Student: What is the target, and where does the binder sit?

Tutor: It is a bacterial 5'-nucleotidase, or possibly one domain of it. The site is an exposed strand and the helices flanking it.

Student: Here is the target sequence: MPIDFTNTLVVGISSRALFDLEEENKIFEEQGVVAFREFQKQHETTILKKGTGFHIVKALLNLNKFAIDDKRLVEVIVMSKNSPETGLRVLNSIIQYELDITRSAFTGGEPLYDYIDAFSVDLFLSKDEEDVQKVIDSNSASAAFNL

And the starting design, a nanobody: QVQLQESGGGLVQAGGSLRLSCAASGNTSSIYIMGWYRQAPGKERELVASINPNDRTKYADSVKGRFTISRDNAKNTVYLQMNSLKPEDTAVYYCAAITLWRLGPGRSGHLLELYWGQGTQVTVSS

A model of the two together, with the target as the first chain:
Amino acid sequence: MPIDFTNTLVVGISSRALFDLEEENKIFEEQGVVAFREFQKQHETTILKKGTGFHIVKALLNLNKFAIDDKRLVEVIVMSKNSPETGLRVLNSIIQYELDITRSAFTGGEPLYDYIDAFSVDLFLSKDEEDVQKVIDSNSASAAFNL
Amino acid sequence: QVQLQESGGGLVQAGGSLRLSCAASGNTSSIYIMGWYRQAPGKERELVASINPNDRTKYADSVKGRFTISRDNAKNTVYLQMNSLKPEDTAVYYCAAITLWRLGPGRSGHLLELYWGQGTQVTVSS
């Protein structure tokens, strides 16, 4: 059955906004994708540092304490251009921080804006100005913000 | 949807052994990784052990050499064999599954979803 997001604010957040991935991004840029994959596999259980969007996501998730009849007020979907294999570190960090996030989309290089409608994202948060602008230009979410 | 049911928890003396089981049901063909987490009162939930489809395992440093994760694909069940138990192993143990889905035909994207069991109490007495 499709997930019913009726009456739920759906927040899509990039993994680079939720967590600080500056070291990992630098490895990718300086040493390429092979080195990046090996680093992420080696550090799969090493918890990522909090990013610029961490606290606002946690605050938004805390709104669910006002939920009625088990209907969530806020749903967060982490979105990343990475592959699922390199994304396990993001998921392990979510678990360690006890964030109430159960869904992560990994596009494998496809633009994040192509997935906004698939997840019914209302609010898109990203550190990537180009992705934010494309979401705005496509009118695919109710709001998008560069963090 | 995936449902997880833990069993095998209980009270055991230090130095003893327990075997936890986690049976998965529902759309089990989508399961990518299964594992065990634990949480003691007032502490953060921590990874204990995980197993991927290629039978590669990962363990927390605190349990290496004492705990073994294994699976039975025919039963869609993972096990945690816990030997040489210590009082600090006392916690609620949670089974977790990570599912992997393709987001649609003609797309390269995947969705990971995280599922939890209800938890089973393990208490190790001195």

How does the interface look?

Tutor: We number each chain sequentially, without an antibody scheme. The binder's CDR3 pairs with the target strand from Thr102 to Phe106, while CDR1 and the framework meet a neighbouring helix. Every structure and binding effect here comes from a computer prediction, with nothing measured.

Student: For the first round, rate L103G/L112M/L114F as positive, negative or null for affinity.

Tutor: Strongly negative, the prediction says. Met112 and Phe114 keep the strand pairing and packing of the leucines they replace. Gly103, however, has no side chain to cover the target's Tyr115 and Phe119, and the binder's Ser108 loses hydrogen bonds. Uncovering those aromatic rings is a plausible cause.

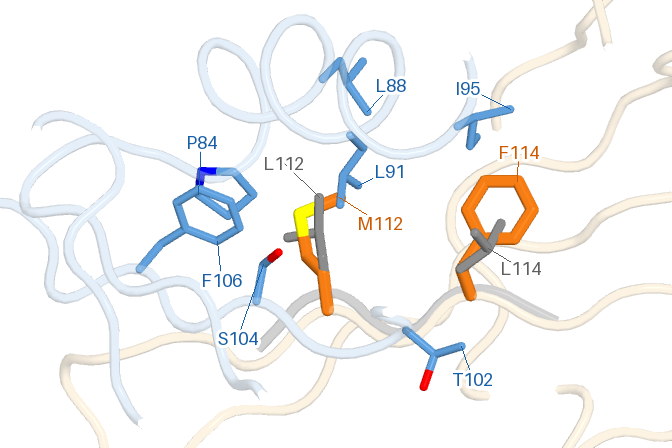
L112M and L114F near target Pro84, Leu91, Ile95 and Phe106, with old side chains gray, new ones orange and target residues blue. Throughout, dashed lines are the polar contacts of just the one model drawn; the text counts only contacts that most of the models share.

Student: Would Y32Q/L103Y/R107S/G109F give me a better binder?

Tutor: No, a much worse one is predicted. Originally Tyr32 rests on the target's Leu88, and Leu103, Arg107 and Gly109 all meet its Tyr115. Phenylalanine might crowd the space glycine occupied, but the variant has no reliable pose to check.

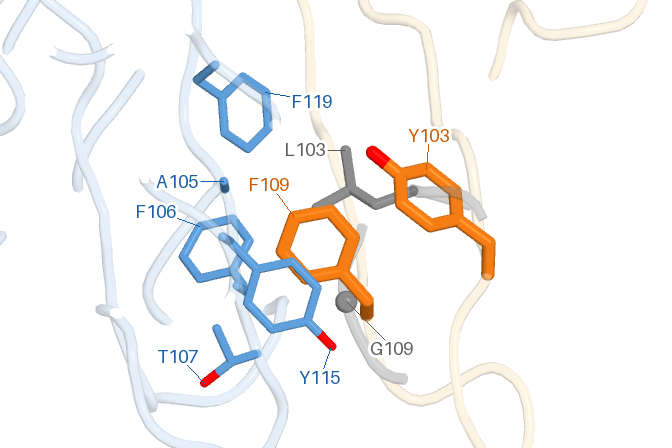
G109F and L103Y with target Phe106, Thr107, Tyr115 and Phe119.

Student: Any binding penalty from R107N/S108T/L111N/E113S?

Tutor: Yes, a large predicted penalty. The binder docks differently, losing Leu111's packing on the target's Phe119 and Glu113's salt bridge to its Arg103. Ser113 now pairs with the target's Phe106, which suggests the loop has slipped along the strand.

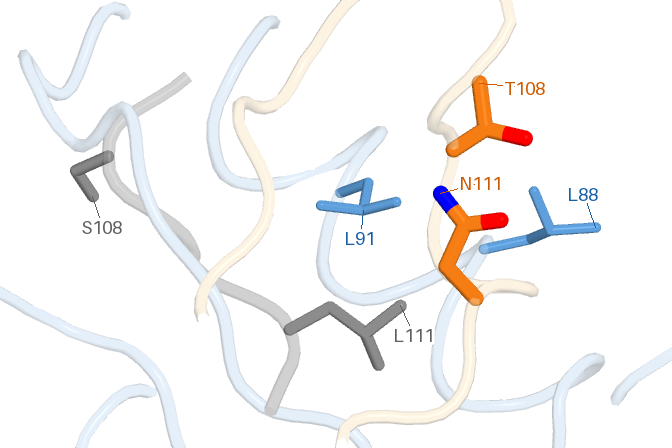
S108T and L111N near target Leu88 and Leu91, with the old binder overlaid on the new pose.

Student: Does I98V/L100F/R107M/L114T make it a weaker binder?

Tutor: Yes, far weaker in the model. Ile98, Leu100 and Leu114 normally cover the target's Leu91, Pro84 and Ile95, and Arg107 hydrogen-bonds to its Asp114 backbone. Valine and threonine offer less hydrophobic surface, but no dependable pose emerges, so the cause stays open.

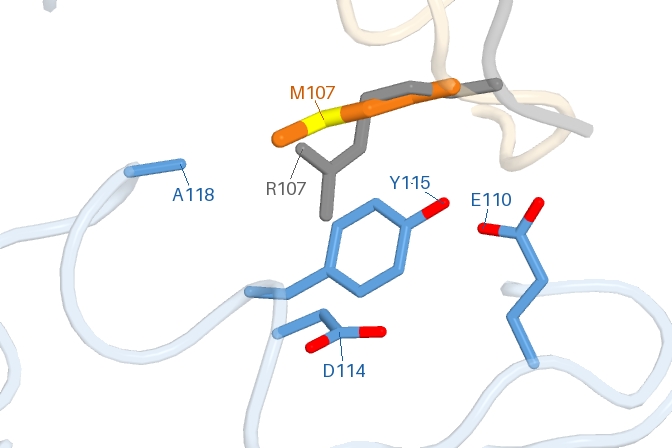
R107M with target Glu110, Asp114, Tyr115 and Ala118.

Student: True or false: with S108P/G109A, it binds less well than the starting design.

Tutor: False; it is predicted to bind better, and this becomes the working design. Ser108's hydrogen bonds give way to proline packing on the target's Gly108 and Glu110. Ala109 trades glycine's backbone hydrogen bond to the target's Tyr115 for packing on that residue and Thr107. Both substitutions restrict the backbone, so they may help hold the loop in shape.

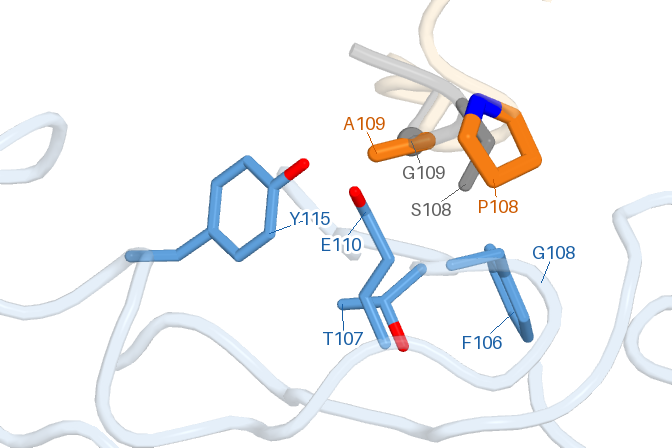
S108P and G109A beside target Thr107, Gly108, Glu110 and Tyr115.

Student: How would you rate R107N/L112D for affinity?

Tutor: Most likely negative, going by the prediction. In the working design, Arg107 forms a salt bridge with the target's Glu110, while Leu112 lies against its Pro84, Leu91 and Phe106 and pairs with Ser104. The pose changes, and neither replacement keeps a steady contact. Burying aspartate in that hydrophobic patch would probably be costly.

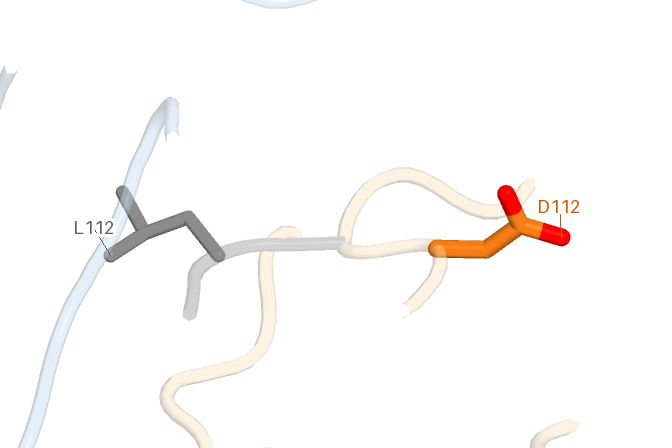
L112D, with the old binder overlaid on the new pose and no target residue near enough to draw.

Student: Would ordering I33F/R56Y/L111R get me a better binder?

Tutor: No, it is expected to be much worse. Phe33 still touches the target's Leu88, and Tyr56 removes a positive charge near its Lys41 without gaining a lasting contact. Arg111 still reaches the target's Phe119 but brings its charge close to the target's Arg103. That repulsion is a reasonable suspect.

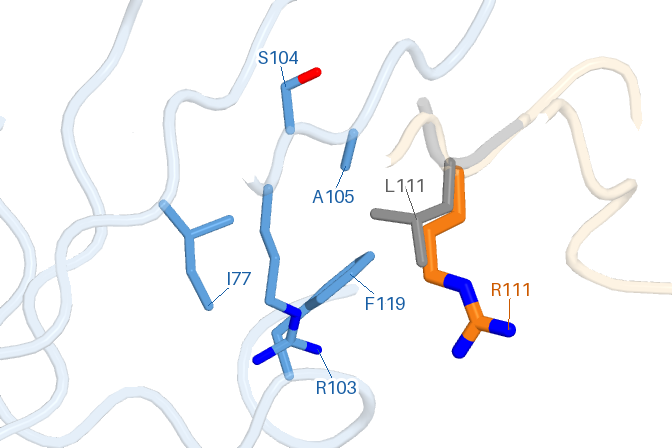
L111R among target Ile77, Arg103, Ala105 and Phe119.

Student: Is there a penalty for P108L/L112I?

Tutor: Yes, the model predicts one. Leu108 only grazes the target loop where proline fitted against Gly108 and Glu110. Ile112 retains all of leucine's partners, so losing proline's fit or rigidity seems likelier to matter, though isoleucine's different branching could contribute.

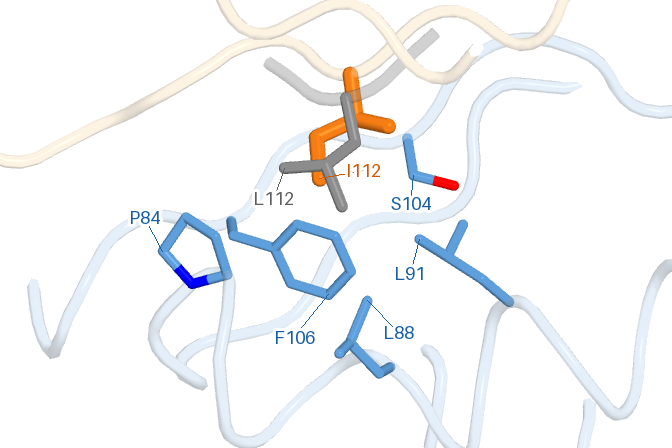
L112I with target Pro84, Leu91, Ser104 and Phe106.

Student: Does Y32R/L112R weaken binding?

Tutor: Yes, greatly, as modelled. The pose shifts: Arg32 leaves the target's Leu88 for the region of Ala118 and Phe119, and Arg112 abandons the hydrophobic patch and strand pairing for a salt bridge with the target's Asp114. The new polar contacts apparently cannot repay what is lost.

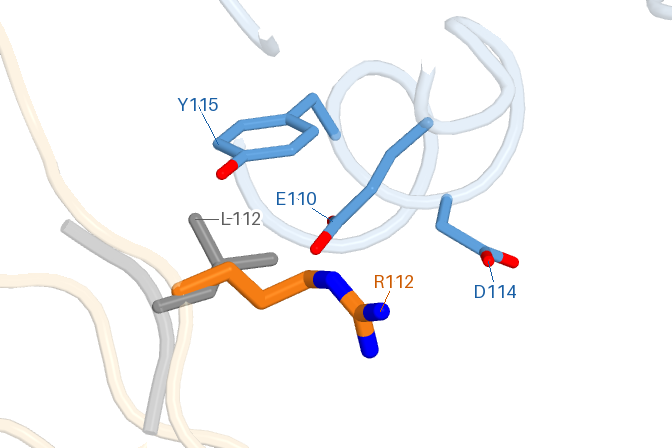
L112R near target Glu110, Asp114 and Tyr115, with the old binder overlaid on the new pose.

Student: True or false: R56D/R107Y/E113Q binds less well than the working design.

Tutor: True, its predicted binding is weaker. Asp56 removes the like-charge pairing with the target's Lys41 but finds no stable partner. Tyr107 packs on the target's Tyr115 and Ala118, giving up the salt bridge to Glu110. Gln113 lies against the target's Arg103, which glutamate only brushed here. Losing charges that complement the target may explain the decline.

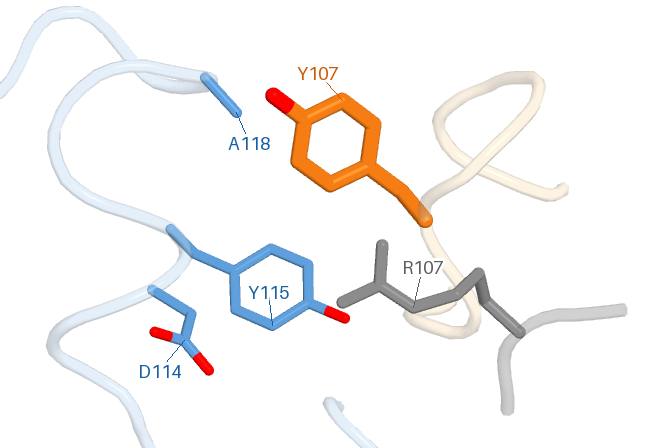
R107Y near target Asp114, Tyr115 and Ala118, with the old binder overlaid on the new pose.

Student: Is L100W/R107Q/P108V/L112T positive, negative or null?

Tutor: Strongly negative, by prediction. Trp100 extends from the target's Pro84 to Glu85, but Gln107 loses the Glu110 salt bridge and Val108 no longer packs on the target's Gly108. Thr112 keeps the strand pairing and the target's Phe106 while losing Pro84 and Leu91. It is probably too short and polar to fill that patch.

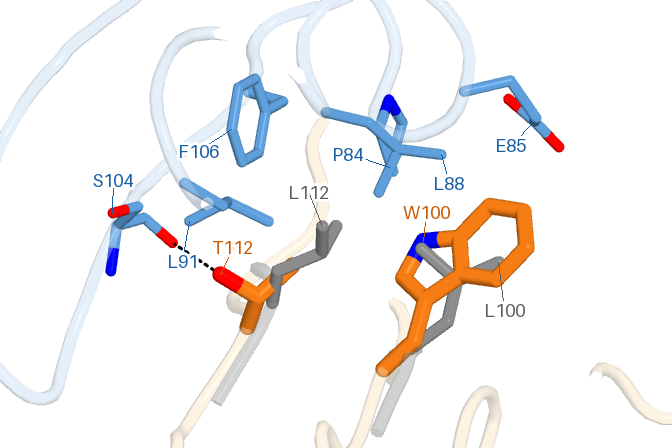
L112T and L100W with target Pro84, Glu85, Leu91 and Phe106.

Student: Would D55G/A109G/H110Q be a better binder to order?

Tutor: No, it is computed to be worse. Position 55 has no steady contact either way. Gly109 exchanges alanine's packing for the earlier hydrogen bond to the target's Tyr115, and Gln110 keeps histidine's contacts with its Pro84 and Phe106. These small differences do not clearly explain the drop.

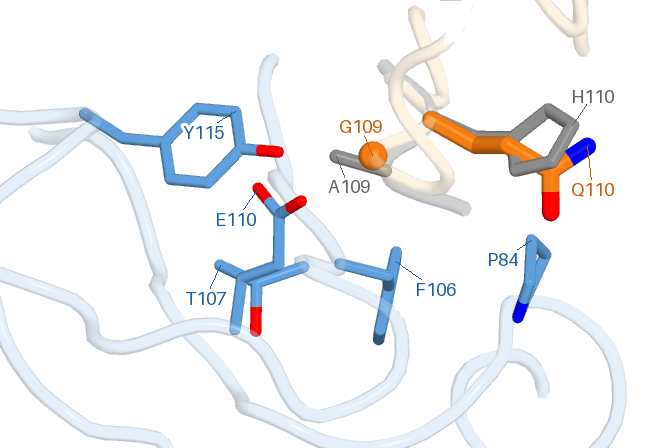
H110Q and A109G with target Pro84, Phe106, Thr107 and Tyr115.

Student: Any cost to binding from Y32R/R56Q/L111D/L114G?

Tutor: Yes, a heavy predicted cost, and the model cannot place the binder with confidence. The substitutions remove Tyr32, Leu111 and Leu114, which cover the target's Leu88, Phe119 and Ile95 respectively, along with Arg56 near its Lys41. Charged groups and glycine are presumably poor partners for those nonpolar surfaces.

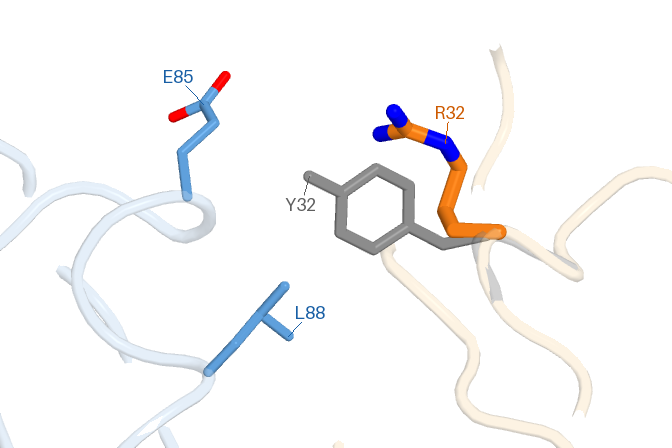
Y32R near target Glu85 and Leu88, with the variant overlaid on the earlier design's pose.

Student: Does K58R/I98Y/L103H/L111R make the binder weaker?

Tutor: Yes, much weaker in the prediction, with a different pose. Arg58 swaps lysine's salt bridge to the target's Glu44 for one to Asp117, and Tyr98 moves from the target's Leu91 to Ala118. His103 and Arg111 both leave the target's Phe119, with His103 now pairing with the strand. Such wholesale rearrangement hides which substitution is responsible.

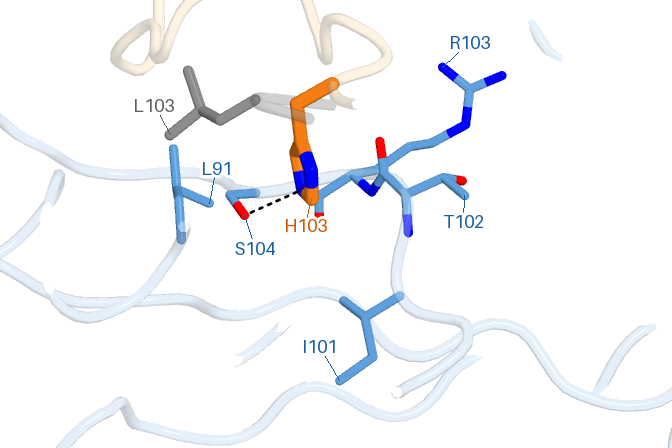
L103H near target Leu91, Thr102, Arg103 and Ser104, with the old binder overlaid on the new pose.

Student: True or false: with K58D/L103I/R107F/L114G, it falls short of the working design.

Tutor: True, and by a wide predicted margin. Ile103 preserves the aromatic contacts, but Asp58 faces the target's Glu44 with a like charge, although the binder's Arg56 takes over that salt bridge. Phe107 cannot pair with the target's Glu110. Gly114 keeps its backbone bond to the target's Thr102 yet uncovers Ile95, suggesting strand pairing needs side-chain support.

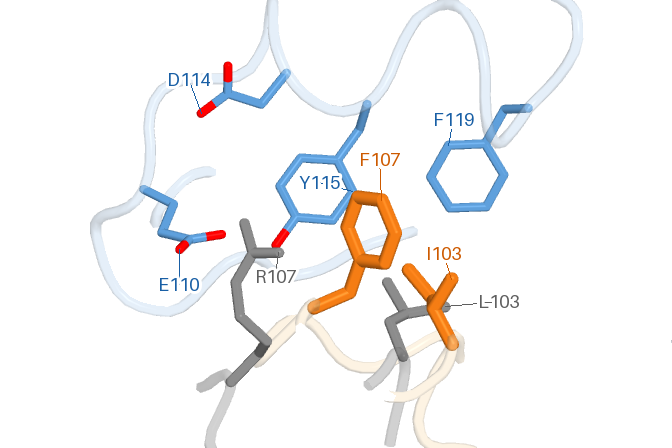
L103I and R107F with target Glu110, Asp114, Tyr115 and Phe119.

Student: Rate I33V/M34T/K58V/H110W for affinity.

Tutor: Positive, the model predicts, and this becomes the working design. Val33 still meets the target's Leu88, and position 34 remains without a steady contact. Val58 gives up the salt bridge to the target's Glu44, but the binder's Arg56 supplies one. Trp110 retains histidine's contacts with the target's Pro84 and Phe106. Its larger ring may cover the proline better, though no substitution can be credited alone.

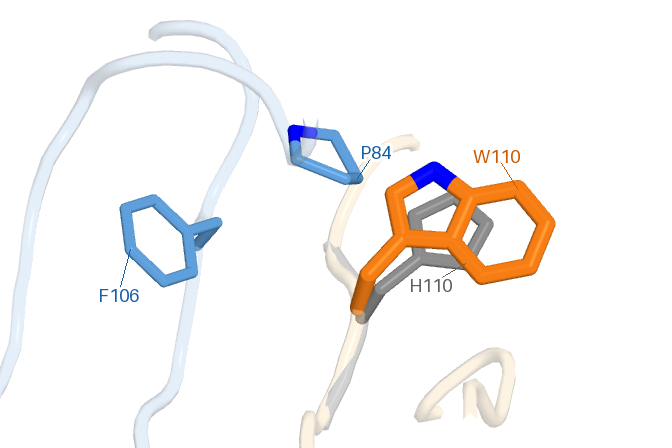
H110W beside target Pro84 and Phe106.

Student: Would ordering L100K/L103I/G104I give me a better binder than I have now?

Tutor: Yes, a better one is predicted, so we carry these forward too. Lys100 packs on the target's Pro84 as leucine did, presumably through its hydrocarbon stem. Ile103 adds the target's Ala105 to Tyr115 and Phe119, and Ile104 reaches Tyr115 where glycine had no steady contact. The extra hydrophobic cover may outweigh Arg107's lost hydrogen bond to that tyrosine.

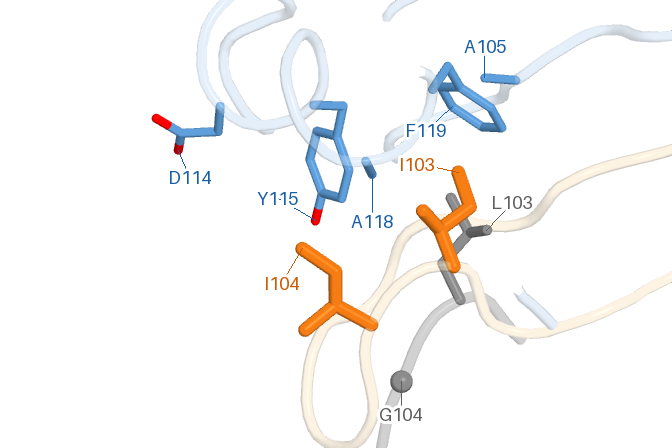
L103I and G104I with target Ala105, Tyr115, Ala118 and Phe119.

Student: Any binding penalty from W101T/A109G?

Tutor: None predicted, and no bonus either, so the working design stays. Neither Trp101 nor Thr101 holds a steady contact. Gly109 again replaces packing on the target's Thr107 and Tyr115 with a backbone hydrogen bond to Tyr115. Alanine therefore seems dispensable here, and reverting it need not explain the earlier D55G/A109G/H110Q result.

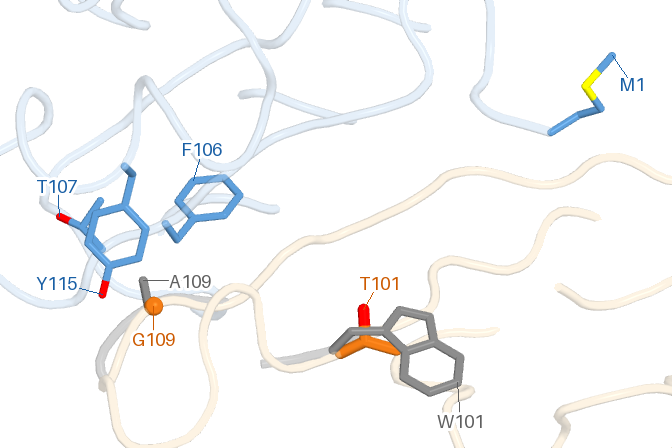
A109G and W101T with target Met1, Phe106, Thr107 and Tyr115.

Student: Which design is best overall?

Tutor: The one combining S108P/G109A, I33V/M34T/K58V/H110W and L100K/L103I/G104I. It has a confidently modelled interface and is predicted to bind far better than the start.

Its sequence is: QVQLQESGGGLVQAGGSLRLSCAASGNTSSIYVTGWYRQAPGKERELVASINPNDRTVYADSVKGRFTISRDNAKNTVYLQMNSLKPEDTAVYYCAAITKWRIIPGRPAWLLELYWGQGTQVTVSS

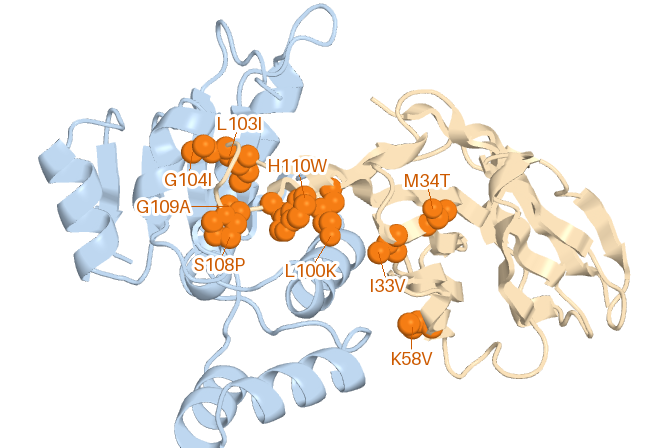
The whole final complex, target pale blue and binder pale orange, with side chains that differ from the start as orange spheres.

Student: So what does this target want from a binder?

Tutor: The predictions favor a CDR3 whose positions 110, 112 and 114 pair with the target's Phe106, Ser104 and Thr102, backed by hydrophobic side chains. Trp110, Leu112, Leu114 and Ile98 together cover the target's Pro84, Leu91 and Ile95. Across the strand, aliphatic residues at binder positions 103, 104 and 111 cover the target's Tyr115 and Phe119. Proline suits 108, and alanine or glycine fits 109.

Around that core, they favor complementary charges: binder Arg107 with target Glu110 and Asp114, binder Glu113 with target Arg103, and binder Arg56 with target Glu44. The framework's Tyr37, Gln39 and Glu44 add hydrogen bonds to the target's Asn92, Glu98 and Gln96, although those binder positions were never varied.

Since substitutions always came in groups, the lessons for single positions are inferences. With that caution, the predictions argue against charged or polar residues at 111 and 112, glycine at 103 or 114, replacing Arg107, and setting like charges against the target's Arg103 or Glu44.